The surface this binder covers is a greasy patch with charged edges, built from helices and the loops that join them. Leucine, isoleucine and phenylalanine side chains form its middle, and arginines, lysines and a few acids surround them. It belongs to an HTH merR-type domain-containing protein from Lactiplantibacillus; proteins of the MerR family are typically DNA-binding regulators of transcription. The binder is a nanobody, a single antibody domain that mostly makes contact through three loops, CDR1, CDR2 and CDR3. Structures and verdicts on binding alike are computed, not measured in a lab, so whether any of these designs really binds is unknown.

Target sequence: MGDSTQKKQGISAVQAAMKLGIKAVTLRKYSLIVEKELNDKLKFRNKINKNRVYTASDITRFSRSITLTKSGFALSDALKISFNPGFGEKNDQQRILHLEDQIRQLTDRIIKLENIENSRTQHWWKR

Starting nanobody: QVQLQESGGGLVQAGGSLRLSCAASGRTDGIFIIGWFRQAPGKEREFVATVLVGGGGTVYADFVKGRFTLSRDNAKNMVYLQMNSLKPEDTAVYYCGAFTFTGDTDAGPPEVYWGQGTQVTVSS

Structure prediction before any mutation:
Amino acid sequence: MGDSTQKKQGISAVQAAMKLGIKAVTLRKYSLIVEKELNDKLKFRNKINKNRVYTASDITRFSRSITLTKSGFALSDALKISFNPGFGEKNDQQRILHLEDQIRQLTDRIIKLENIENSRTQHWWKR
Amino acid sequence: QVQLQESGGGLVQAGGSLRLSCAASGRTDGIFIIGWFRQAPGKEREFVATVLVGGGGTVYADFVKGRFTLSRDNAKNMVYLQMNSLKPEDTAVYYCGAFTFTGDTDAGPPEVYWGQGTQVTVSS
């Protein structure tokens, strides 16, 4: 199968369950709930061969569901929340704010390093 | 990186009311869920009411049955829980909880932050 003609597929139910730290039967239970709630029987299936397949995005959303359930949400609510396509992702404004904070932190580190270097250089010169 | 401070707990007679407040501070820009949870002695923490930031609305646990109302002041990062018609079974430590994105890509499990809790005691 050539790279030029294919998008990344997903991973199997067994591989996905291992990444999530749950049993494969548990992942199947969760998948059926999501398929029912989204009215999408093929959500976690290859459209051609119908085998179970899970994308990286699916794994992230299941991981969020597990965290929510451990925090006290009912399972169905956790899954509905986590698989809402417009929810739980940083919007552009949140991404911009995060990057601005990283730039500020890096800038502060650069200023500290420049002050150390300037101090060392002045010491050498004046002697 | 998120700090949560609860207030408003106390002792109240059955049928009474309390208003809980939660102030969020620190890196609050990544919060996508914030709200109230409770834990009674010997029981697991359970969801009470929360807001889904970014248009998801408010979600209430079934046991609330319209007795509690959650509101949020987005500008001040404040979440309030108005608790009416309180019952002895509502006695618990109430926690403010916040769920944040992880890193730049929001991949992986969210980080969860809890306040120290505020005691609500409802006497019969």
């Amino acid at each position: 199968m050539g790279d030029s003609t294919q998008k990344k597929q997903g991973i199997s139910a067994v591989q996905a369950a291992m990444k999530l730290g749950i049993k494969a039967v548990t992942l199947r239970k969760y998948s059926l709930i999501v398929e029912k709630e989204l009215n999408d029987k093929l959500k976690f299936r290859n459209k051609i061969n119908k085998n179970r397949v899970y994308t990286a995005s699916d794994i992230t959303r299941f991981s969020r569901s597990i965290t929510l359930t451990k925090s006290g949400f009912a399972l169905s609510d956790a899954l509905k929340i986590s698989f809402n396509p417009g929810f739980g992702e940083k919007n552009d404004q949140q991404r911009i704010l995060h990057l601005e904070d990283q730039i500020r932190q890096l800038t502060d580190r650069i200023i500290k390093l420049e002050n150390i270097e300037n101090s060392r250089t002045q010491h050498w010169w004046k002697r | 990186q998120v700090q949560l401070q609860e207030s408003g707990g106390g002792l109240v007679q059955a049928g009474g009311s309390l208003r809980l407040s939660c102030a969020a501070s620190g890196r609050t820009d990544g919060i996508f869920i914030i709200g109230w949870f409770r834990q009674a002695p010997g029981k697991e923490r359970e969801f009470v009411a929360t807001v889904l930031v970014g248009g998801g609305g408010t979600v209430y646990a079934d046991f609330v049955k319209g007795r509690f109302t959650l509101s949020r002041d987005n500008a001040k990062n404040m979440v309030y829980l108005q608790m009416n018609s309180l019952k002895p079974e509502d006695t618990a430590v109430y926690y403010c909880g916040a769920f944040t994105f992880t890193g730049d890509t929001d991949a992986g499990p969210p980080e969860v932050y809890w306040g120290q809790g505020t005691q609500v005691t409802v006497s019969s």

Residues are numbered sequentially along each chain, not by an antibody scheme. In the starting model, the binder's Phe99 and Phe101 reach the target from CDR3, Ile33 from CDR1 and Leu52 from CDR2. Binder Asp106 forms salt bridges with target Arg64 and Arg95. Each variant below changes two binder residues of the best design so far, which we call the parent.

The first variant is F32D+L52I. In the parent, Phe32 in CDR1 lies against target Phe87 and Gly88, while Leu52 in CDR2 touches Ile81 and Phe87. Do these changes tend to improve or spoil predicted binding?

They tend to improve it, so this variant becomes the parent. Asp32 still touches Phe87, and Ile52 now reaches Asn84 as well as Ile81 and Phe87. The whole modelled pose shifts too. A likely reason is that a smaller, polar residue suits the rim while position 52 stays greasy, but the two changes can't be credited separately.

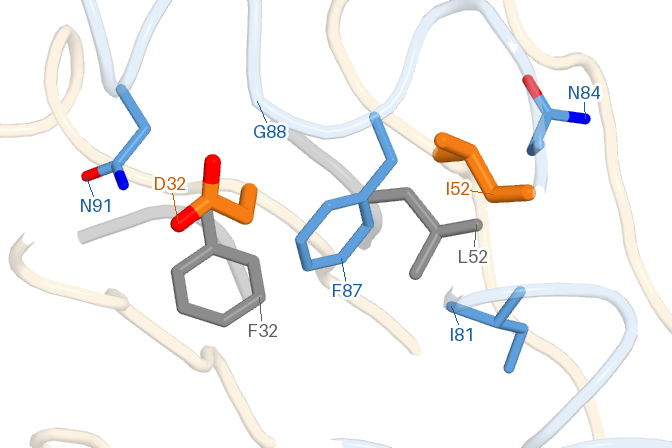
Close-up of F32D and L52I, with old side chains in gray, new ones in orange and target residues Ile81, Asn84, Phe87, Gly88 and Asn91 in blue. Only one of the repeated predictions is pictured each time, with dashes for its possible hydrogen bonds; the text follows the consensus of the predictions, so the two can differ.

Next comes G30S+F101I. Gly30 in CDR1 only grazes target Gln94. Phe101 in CDR3 now sits on Arg64, Leu68 and Phe87. With both changes made, would you expect a stronger or a weaker binder?

Weaker, by prediction, and the parent stays. Ile101 keeps Arg64 and Phe87 but loses Leu68, and Ser30 merely grazes Lys90. Isoleucine is smaller than phenylalanine and not aromatic, so it probably fills this spot less well.

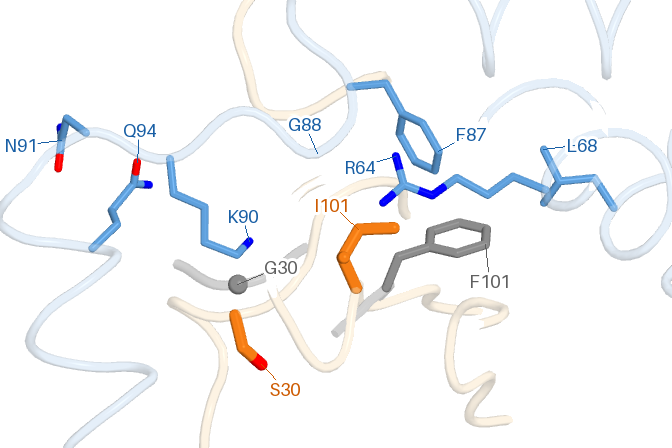
Close-up of G30S and F101I, with target residues including Arg64, Leu68, Phe87, Lys90 and Gln94.

Further along CDR3, consider G103D+D104Y. The backbone of Gly103 hydrogen-bonds to target Arg64. The backbone of Asp104 does the same with Thr60, though its acidic side chain sits near another acid, target Asp92. Would this pair make the predicted binder better?

Probably not; it looks about the same, and the parent is kept. Asp103 forms a salt bridge with Arg95, while Tyr104 makes only slight contact with that arginine. The new salt bridge may simply offset the two lost backbone bonds.

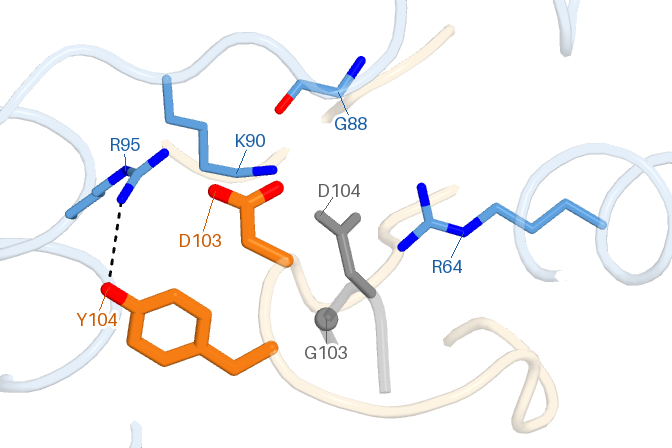
Close-up of G103D and D104Y, the old binder laid onto the new pose, with target residues Arg64, Gly88, Lys90 and Arg95.

Now a gentle-looking pair, D32N+I52V. Asp32 rests on target Phe87, and Ile52 touches Ile81, Asn84 and Phe87. Is this variant favourable or unfavourable for predicted binding?

Unfavourable, so the parent stands. Asn32 keeps its place on Phe87 but no longer carries a negative charge. Val52 holds on to Ile81 and Phe87 and loses Asn84. Valine is one carbon shorter than isoleucine, which may explain part of the drop, though the model can't say which change matters more.

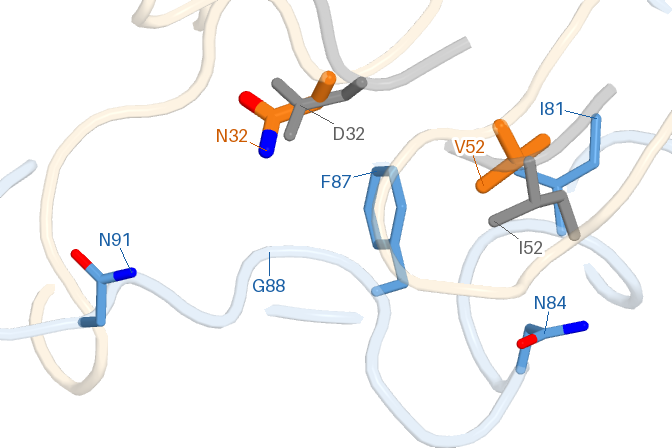
Close-up of D32N and I52V, with target residues Ile81, Asn84, Phe87, Gly88 and Asn91.

The variant I52L+G103R returns to two familiar positions. Ile52 covers Ile81, Asn84 and Phe87 on the target, and the backbone of Gly103 bonds to Arg64. Is the predicted effect on binding an improvement or a loss?

A large loss, and the parent is unchanged. Leu52 no longer touches Phe87, and Arg103 brings its positive charge close to target Arg95. That repulsion is a plausible cause, with the poorer contact at position 52 perhaps adding to it.

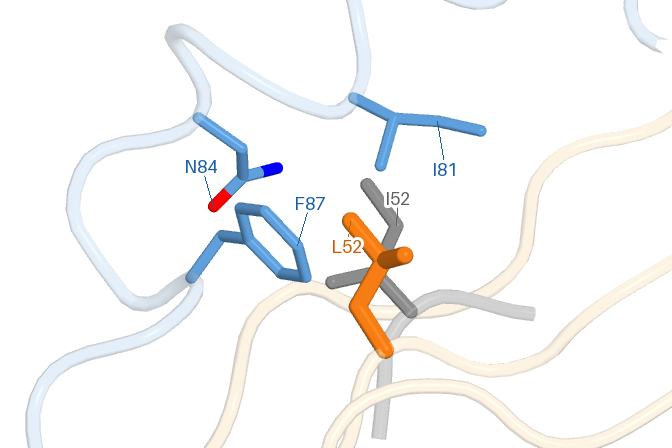
Close-up of I52L, with target residues Ile81, Asn84 and Phe87.

What about I33V+G54F? Ile33 in CDR1 sits on target Ile81 and Phe87. Gly54, near the tip of CDR2, has only slight contact with Gly86 and Glu89. Would the result be a stronger or a weaker predicted binder?

Weaker, and the parent holds its place. Phe54 does settle on Gly86 and Glu89, but Val33 loses Ile81. Two backbone hydrogen bonds also vanish, from Phe47 to Gly72 and from Gly56 to Asn84. Perhaps the bulky phenylalanine gains its contact at the expense of the fit nearby.

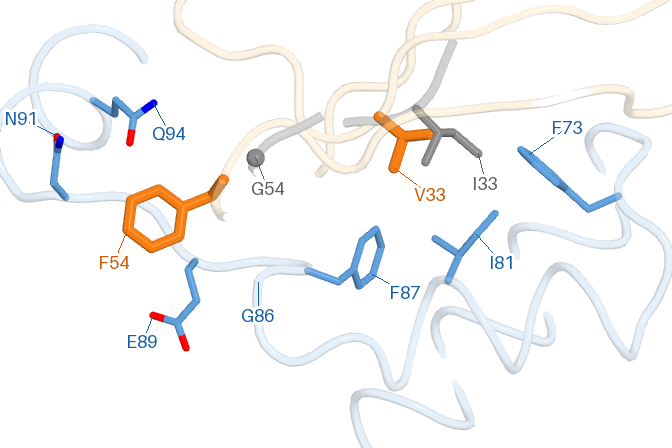
Close-up of I33V and G54F, with target residues including Phe73, Ile81, Gly86, Phe87 and Glu89.

T50M+G103Q makes both side chains longer. Thr50 in CDR2 touches target Ile81, and Gly103 offers its backbone to Arg64. Would this variant be predicted to bind better?

Probably not; it looks far worse, and the parent remains. Met50 covers both Phe73 and Ile81, while Gln103 only brushes Arg64 and Lys90. The pose shifts, and binder Asp32 and Val59 lose their contacts with Phe87 and Asp77. The extra bulk may not fit without disturbing its neighbours, but which change is to blame stays open.

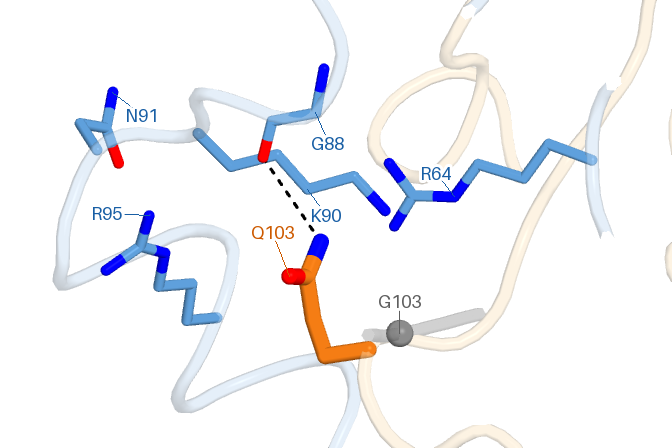
Close-up of G103Q, with target residues Arg64, Gly88, Lys90, Asn91 and Arg95.

In G54S+F101W, one change is small and the other large. Gly54 grazes Gly86 and Glu89, and Phe101 sits on Arg64, Leu68 and Phe87, all on the target. Is the variant favourable or unfavourable for predicted binding?

Neither; it looks neutral, so the parent carries on. Trp101 keeps all three of the phenylalanine's contacts, as one large aromatic residue replacing another might. The Ser54 side chain hydrogen-bonds to the backbone of Gly86. Elsewhere, the backbone bonds from Gly56 to Asn84 and from Asp104 to Thr60 are lost.

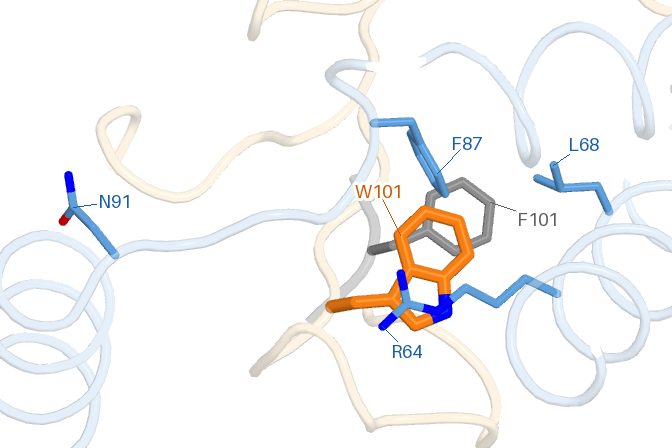
Close-up of F101W, with target residues Arg64, Leu68, Phe87 and Asn91.

I52H+G54Q puts two polar side chains into CDR2. Ile52 touches target Ile81, Asn84 and Phe87, and Gly54 makes its usual slight contact with Gly86 and Glu89. Does this pair tend to improve or spoil predicted binding?

It spoils it badly, and the parent is retained. His52 holds only Phe87, and Gln54 just reaches Gln94. Binder Ile33 and Thr50 also let go of Ile81. A polar histidine is probably a poor match for a spot lined by Ile81 and Phe87.

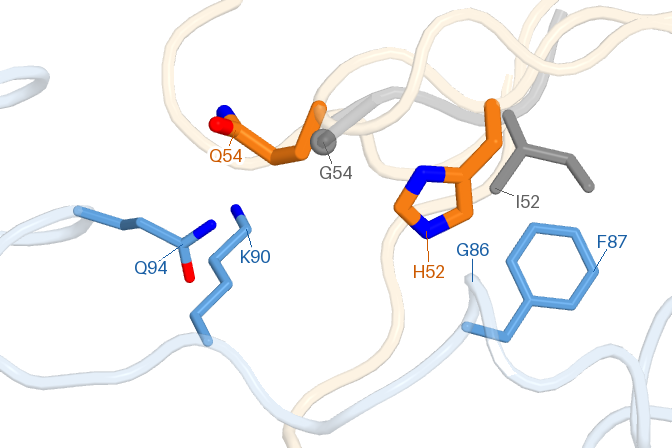
Close-up of I52H and G54Q, the old binder laid onto the new pose, with target residues Gly86, Phe87, Lys90 and Gln94.

Two glycines change in G56D+G103L. Each uses its backbone to hydrogen-bond to the target, Gly56 to Asn84 and Gly103 to Arg64. If both were replaced, would the predicted binder be stronger or weaker?

Neither; it comes out comparable, and the parent stays in place. Asp56 has no lasting contact, whereas Leu103 lies against Lys90 and His98. That new contact may make up for the lost backbone bonds.

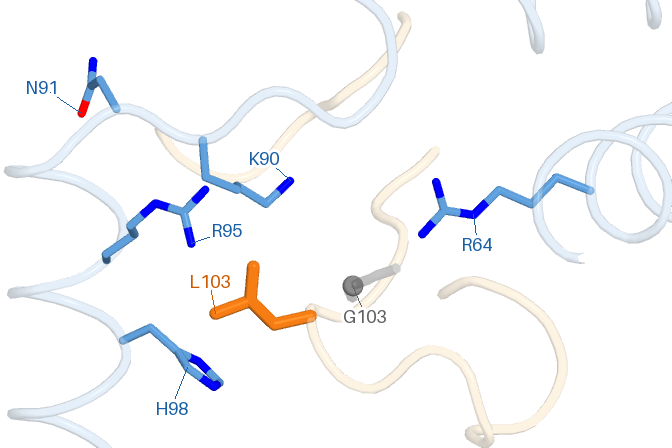
Close-up of G103L, with target residues Arg64, Lys90, Asn91, Arg95 and His98.

The next variant, G56S+F101N, again touches Gly56 and its bond to target Asn84. It also replaces Phe101, which sits on Arg64, Leu68 and Phe87. Would it make the predicted binder better?

Probably not; it looks much worse, and the parent is kept. Neither Ser56 nor Asn101 holds a steady contact, and the pose shifts. A small polar asparagine can't replace the greasy surface of a phenylalanine, which is the likelier source of the trouble.

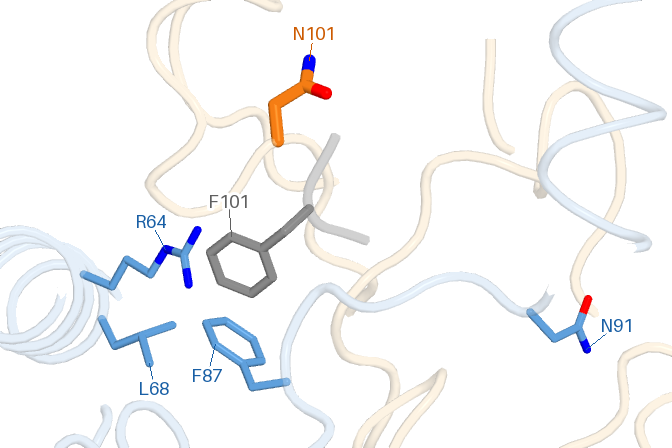
Close-up of F101N, with target residues Arg64, Leu68, Phe87 and Asn91.

D32N+F101R swaps an acid for its neutral relative and an aromatic ring for a positive charge. Asp32 rests on target Phe87, and Phe101 on Arg64, Leu68 and Phe87. Favourable or unfavourable for predicted binding?

Strongly unfavourable, so the parent survives. The model doesn't settle on a trustworthy arrangement, which leaves no new contacts to read. Placing an arginine where target Arg64 is a neighbour probably invites repulsion.

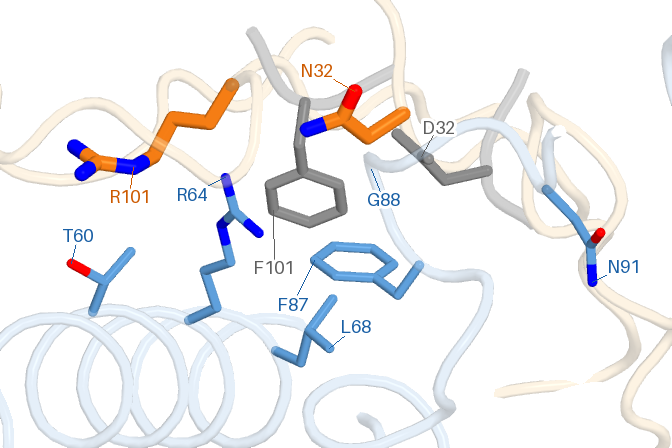
Close-up of D32N and F101R, with target residues including Thr60, Arg64, Leu68, Phe87 and Asn91.

With D32S+D104W, two acids go at once. Asp32 touches target Phe87. Asp104 bonds to Thr60 through its backbone, with its side chain near the like-charged Asp92. Is predicted binding improved or spoiled?

Spoiled, and the parent is not replaced. Ser32 stays on Phe87 and even gains a hydrogen bond to Asn91, while Trp104 lies against Arg95. These contacts look respectable, so they don't explain the drop; losing negative charge beside a target edge rich in arginine and lysine may be part of it.

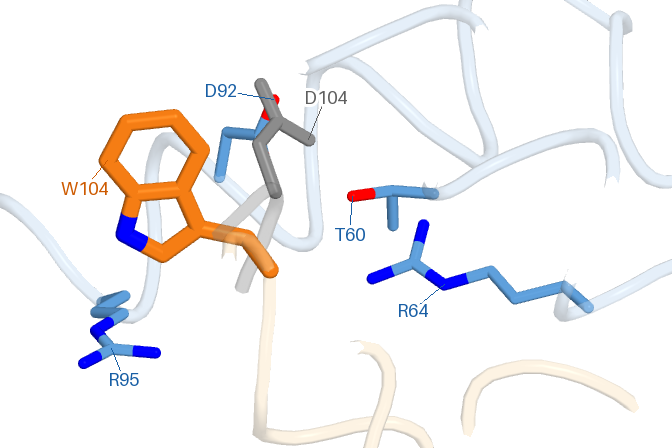
Close-up of D104W, with target residues Thr60, Arg64, Asp92 and Arg95.

I33L+V59I trades greasy residues for greasy residues. Ile33 sits on target Ile81 and Phe87, and Val59, at the end of CDR2, on Asp77 and Ile81. Would you predict a stronger or a weaker binder?

Neither; it is about level with the parent, which stays. Leu33 adds Leu68 to the two contacts it inherits, and Ile59 exchanges Asp77 for Lys80. The backbone bond from Gly103 to Arg64 is lost, which may offset the gain.

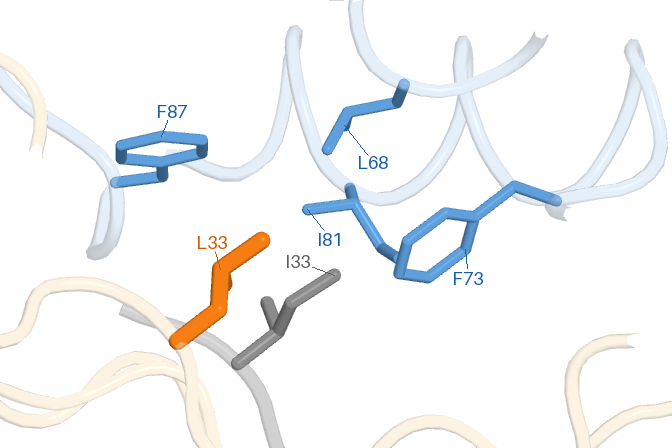
Close-up of I33L, with target residues Leu68, Phe73, Ile81 and Phe87.

D32F+V59S restores the phenylalanine of the starting design at position 32 and makes position 59 polar. Asp32 touches target Phe87, and Val59 touches Asp77 and Ile81. Would this be a better predicted binder?

Probably not; it looks far worse, and the parent stands. No reliable pose emerges, so the contacts can't explain why. Serine offers less greasy surface to Ile81 than valine does, and phenylalanine lacks the charge of aspartate; either could contribute.

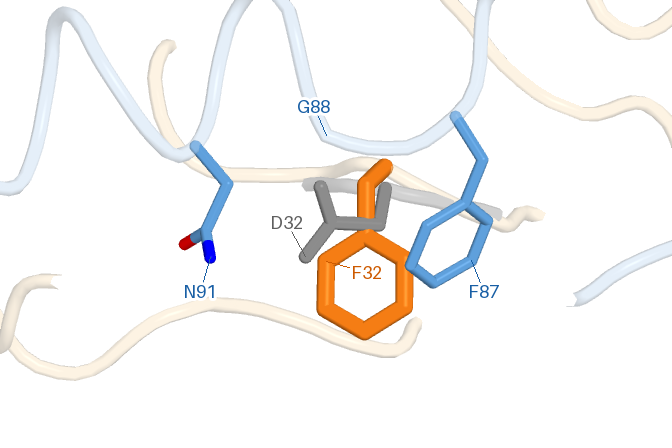
Close-up of D32F, the variant laid onto the earlier design's pose, with target residues Phe87, Gly88 and Asn91.

I33L+P110I brings back the leucine at position 33, this time with a change in CDR3. Ile33 touches target Ile81 and Phe87, and Pro110 touches Thr67. Favourable or unfavourable for predicted binding?

Favourable, and this variant becomes the new parent. Leu33 again spans Leu68, Ile81 and Phe87, and Ile110 stays on Thr67. The pose shifts: Gly55 and Tyr60 gain backbone bonds to Gly86 and Lys80, while Phe47 and Gly56 lose theirs to Gly72 and Asn84. Leu33 came out neutral when paired with V59I, so Ile110 or the combination may matter, but nothing isolates either.

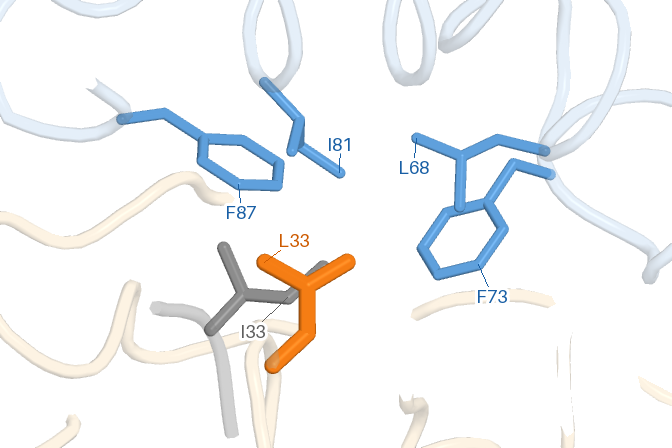
Close-up of I33L, with target residues Leu68, Phe73, Ile81 and Phe87.

G103D+A107P is tried on this new parent, where Gly103 has no lasting contact and Ala107 in CDR3 lies against target Ser63. Do the changes improve or spoil predicted binding?

They spoil it, so the parent keeps its place. Asp103 only brushes Arg64, and Pro107 remains on Ser63. The pose shifts, and the backbone bonds from Gly55 and Tyr60 are lost again, although Phe47 recovers its own to Gly72. The direct contacts don't explain the result.

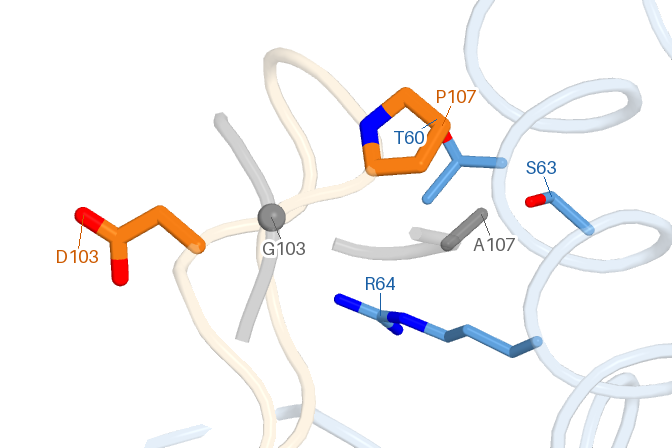
Close-up of G103D and A107P, with target residues Thr60, Ser63 and Arg64.

The best design overall is therefore the parent that carries F32D, L52I, I33L and P110I. It is predicted to be far better than the starting nanobody, though its modelled interface earns only moderate confidence.

Final nanobody: QVQLQESGGGLVQAGGSLRLSCAASGRTDGIDLIGWFRQAPGKEREFVATVIVGGGGTVYADFVKGRFTLSRDNAKNMVYLQMNSLKPEDTAVYYCGAFTFTGDTDAGPIEVYWGQGTQVTVSS

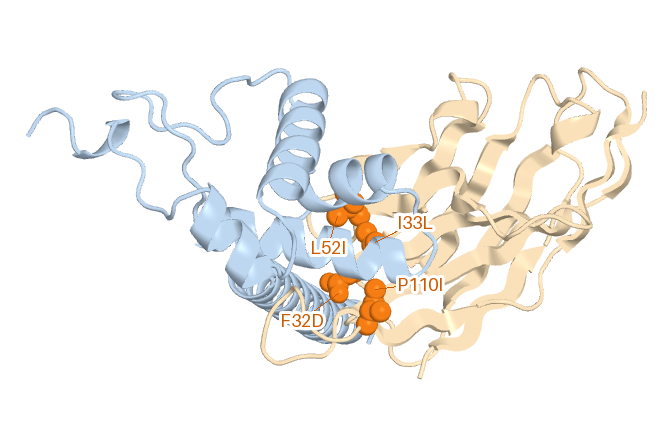
The whole final complex, with the target in pale blue, the binder in pale orange and the side chains that differ from the start as orange spheres.

What does this target want from a binder? Above all, the predictions favor greasy side chains over its central patch. In the final model, binder Leu33 touches Leu68, Ile81 and Phe87, and Phe101 covers Arg64, Thr67, Leu68 and Phe87. Position 101 gives the most consistent lesson: tryptophan is tolerated there, isoleucine appears in a worse variant, and asparagine and arginine appear in far worse ones. A large aromatic residue is the safe choice.

Position 52 favors isoleucine. Valine, leucine and histidine all turn up in losing variants, each with a second change. At position 33, leucine does at least as well as isoleucine, while valine appears only in a weaker pair. Position 59 seems to accept valine or isoleucine, and serine there comes with a large loss.

At the rim, charge deserves attention. Asp32 contacts Phe87 and, in the final model, forms a salt bridge with Lys90; every variant that replaces it with asparagine, serine or phenylalanine scores worse, always alongside another change. Asp106, never altered here, pairs with Arg64. Adding positive charge near Arg64 or Arg95 is best avoided, since both variants that do so fall far behind.

The glycines call for more caution. At position 54, serine is neutral, while phenylalanine and glutamine sit in losing pairs. At position 103, leucine and aspartate can be neutral, but aspartate also appears in a worse pair, and arginine and glutamine in far worse ones. Ile110 arrives in a winning pair, so it is promising, not proven. The predictions favor keeping the greasy center well filled, placing acids beside the target's basic edge, and testing changes one at a time where pairs leave the credit unsettled.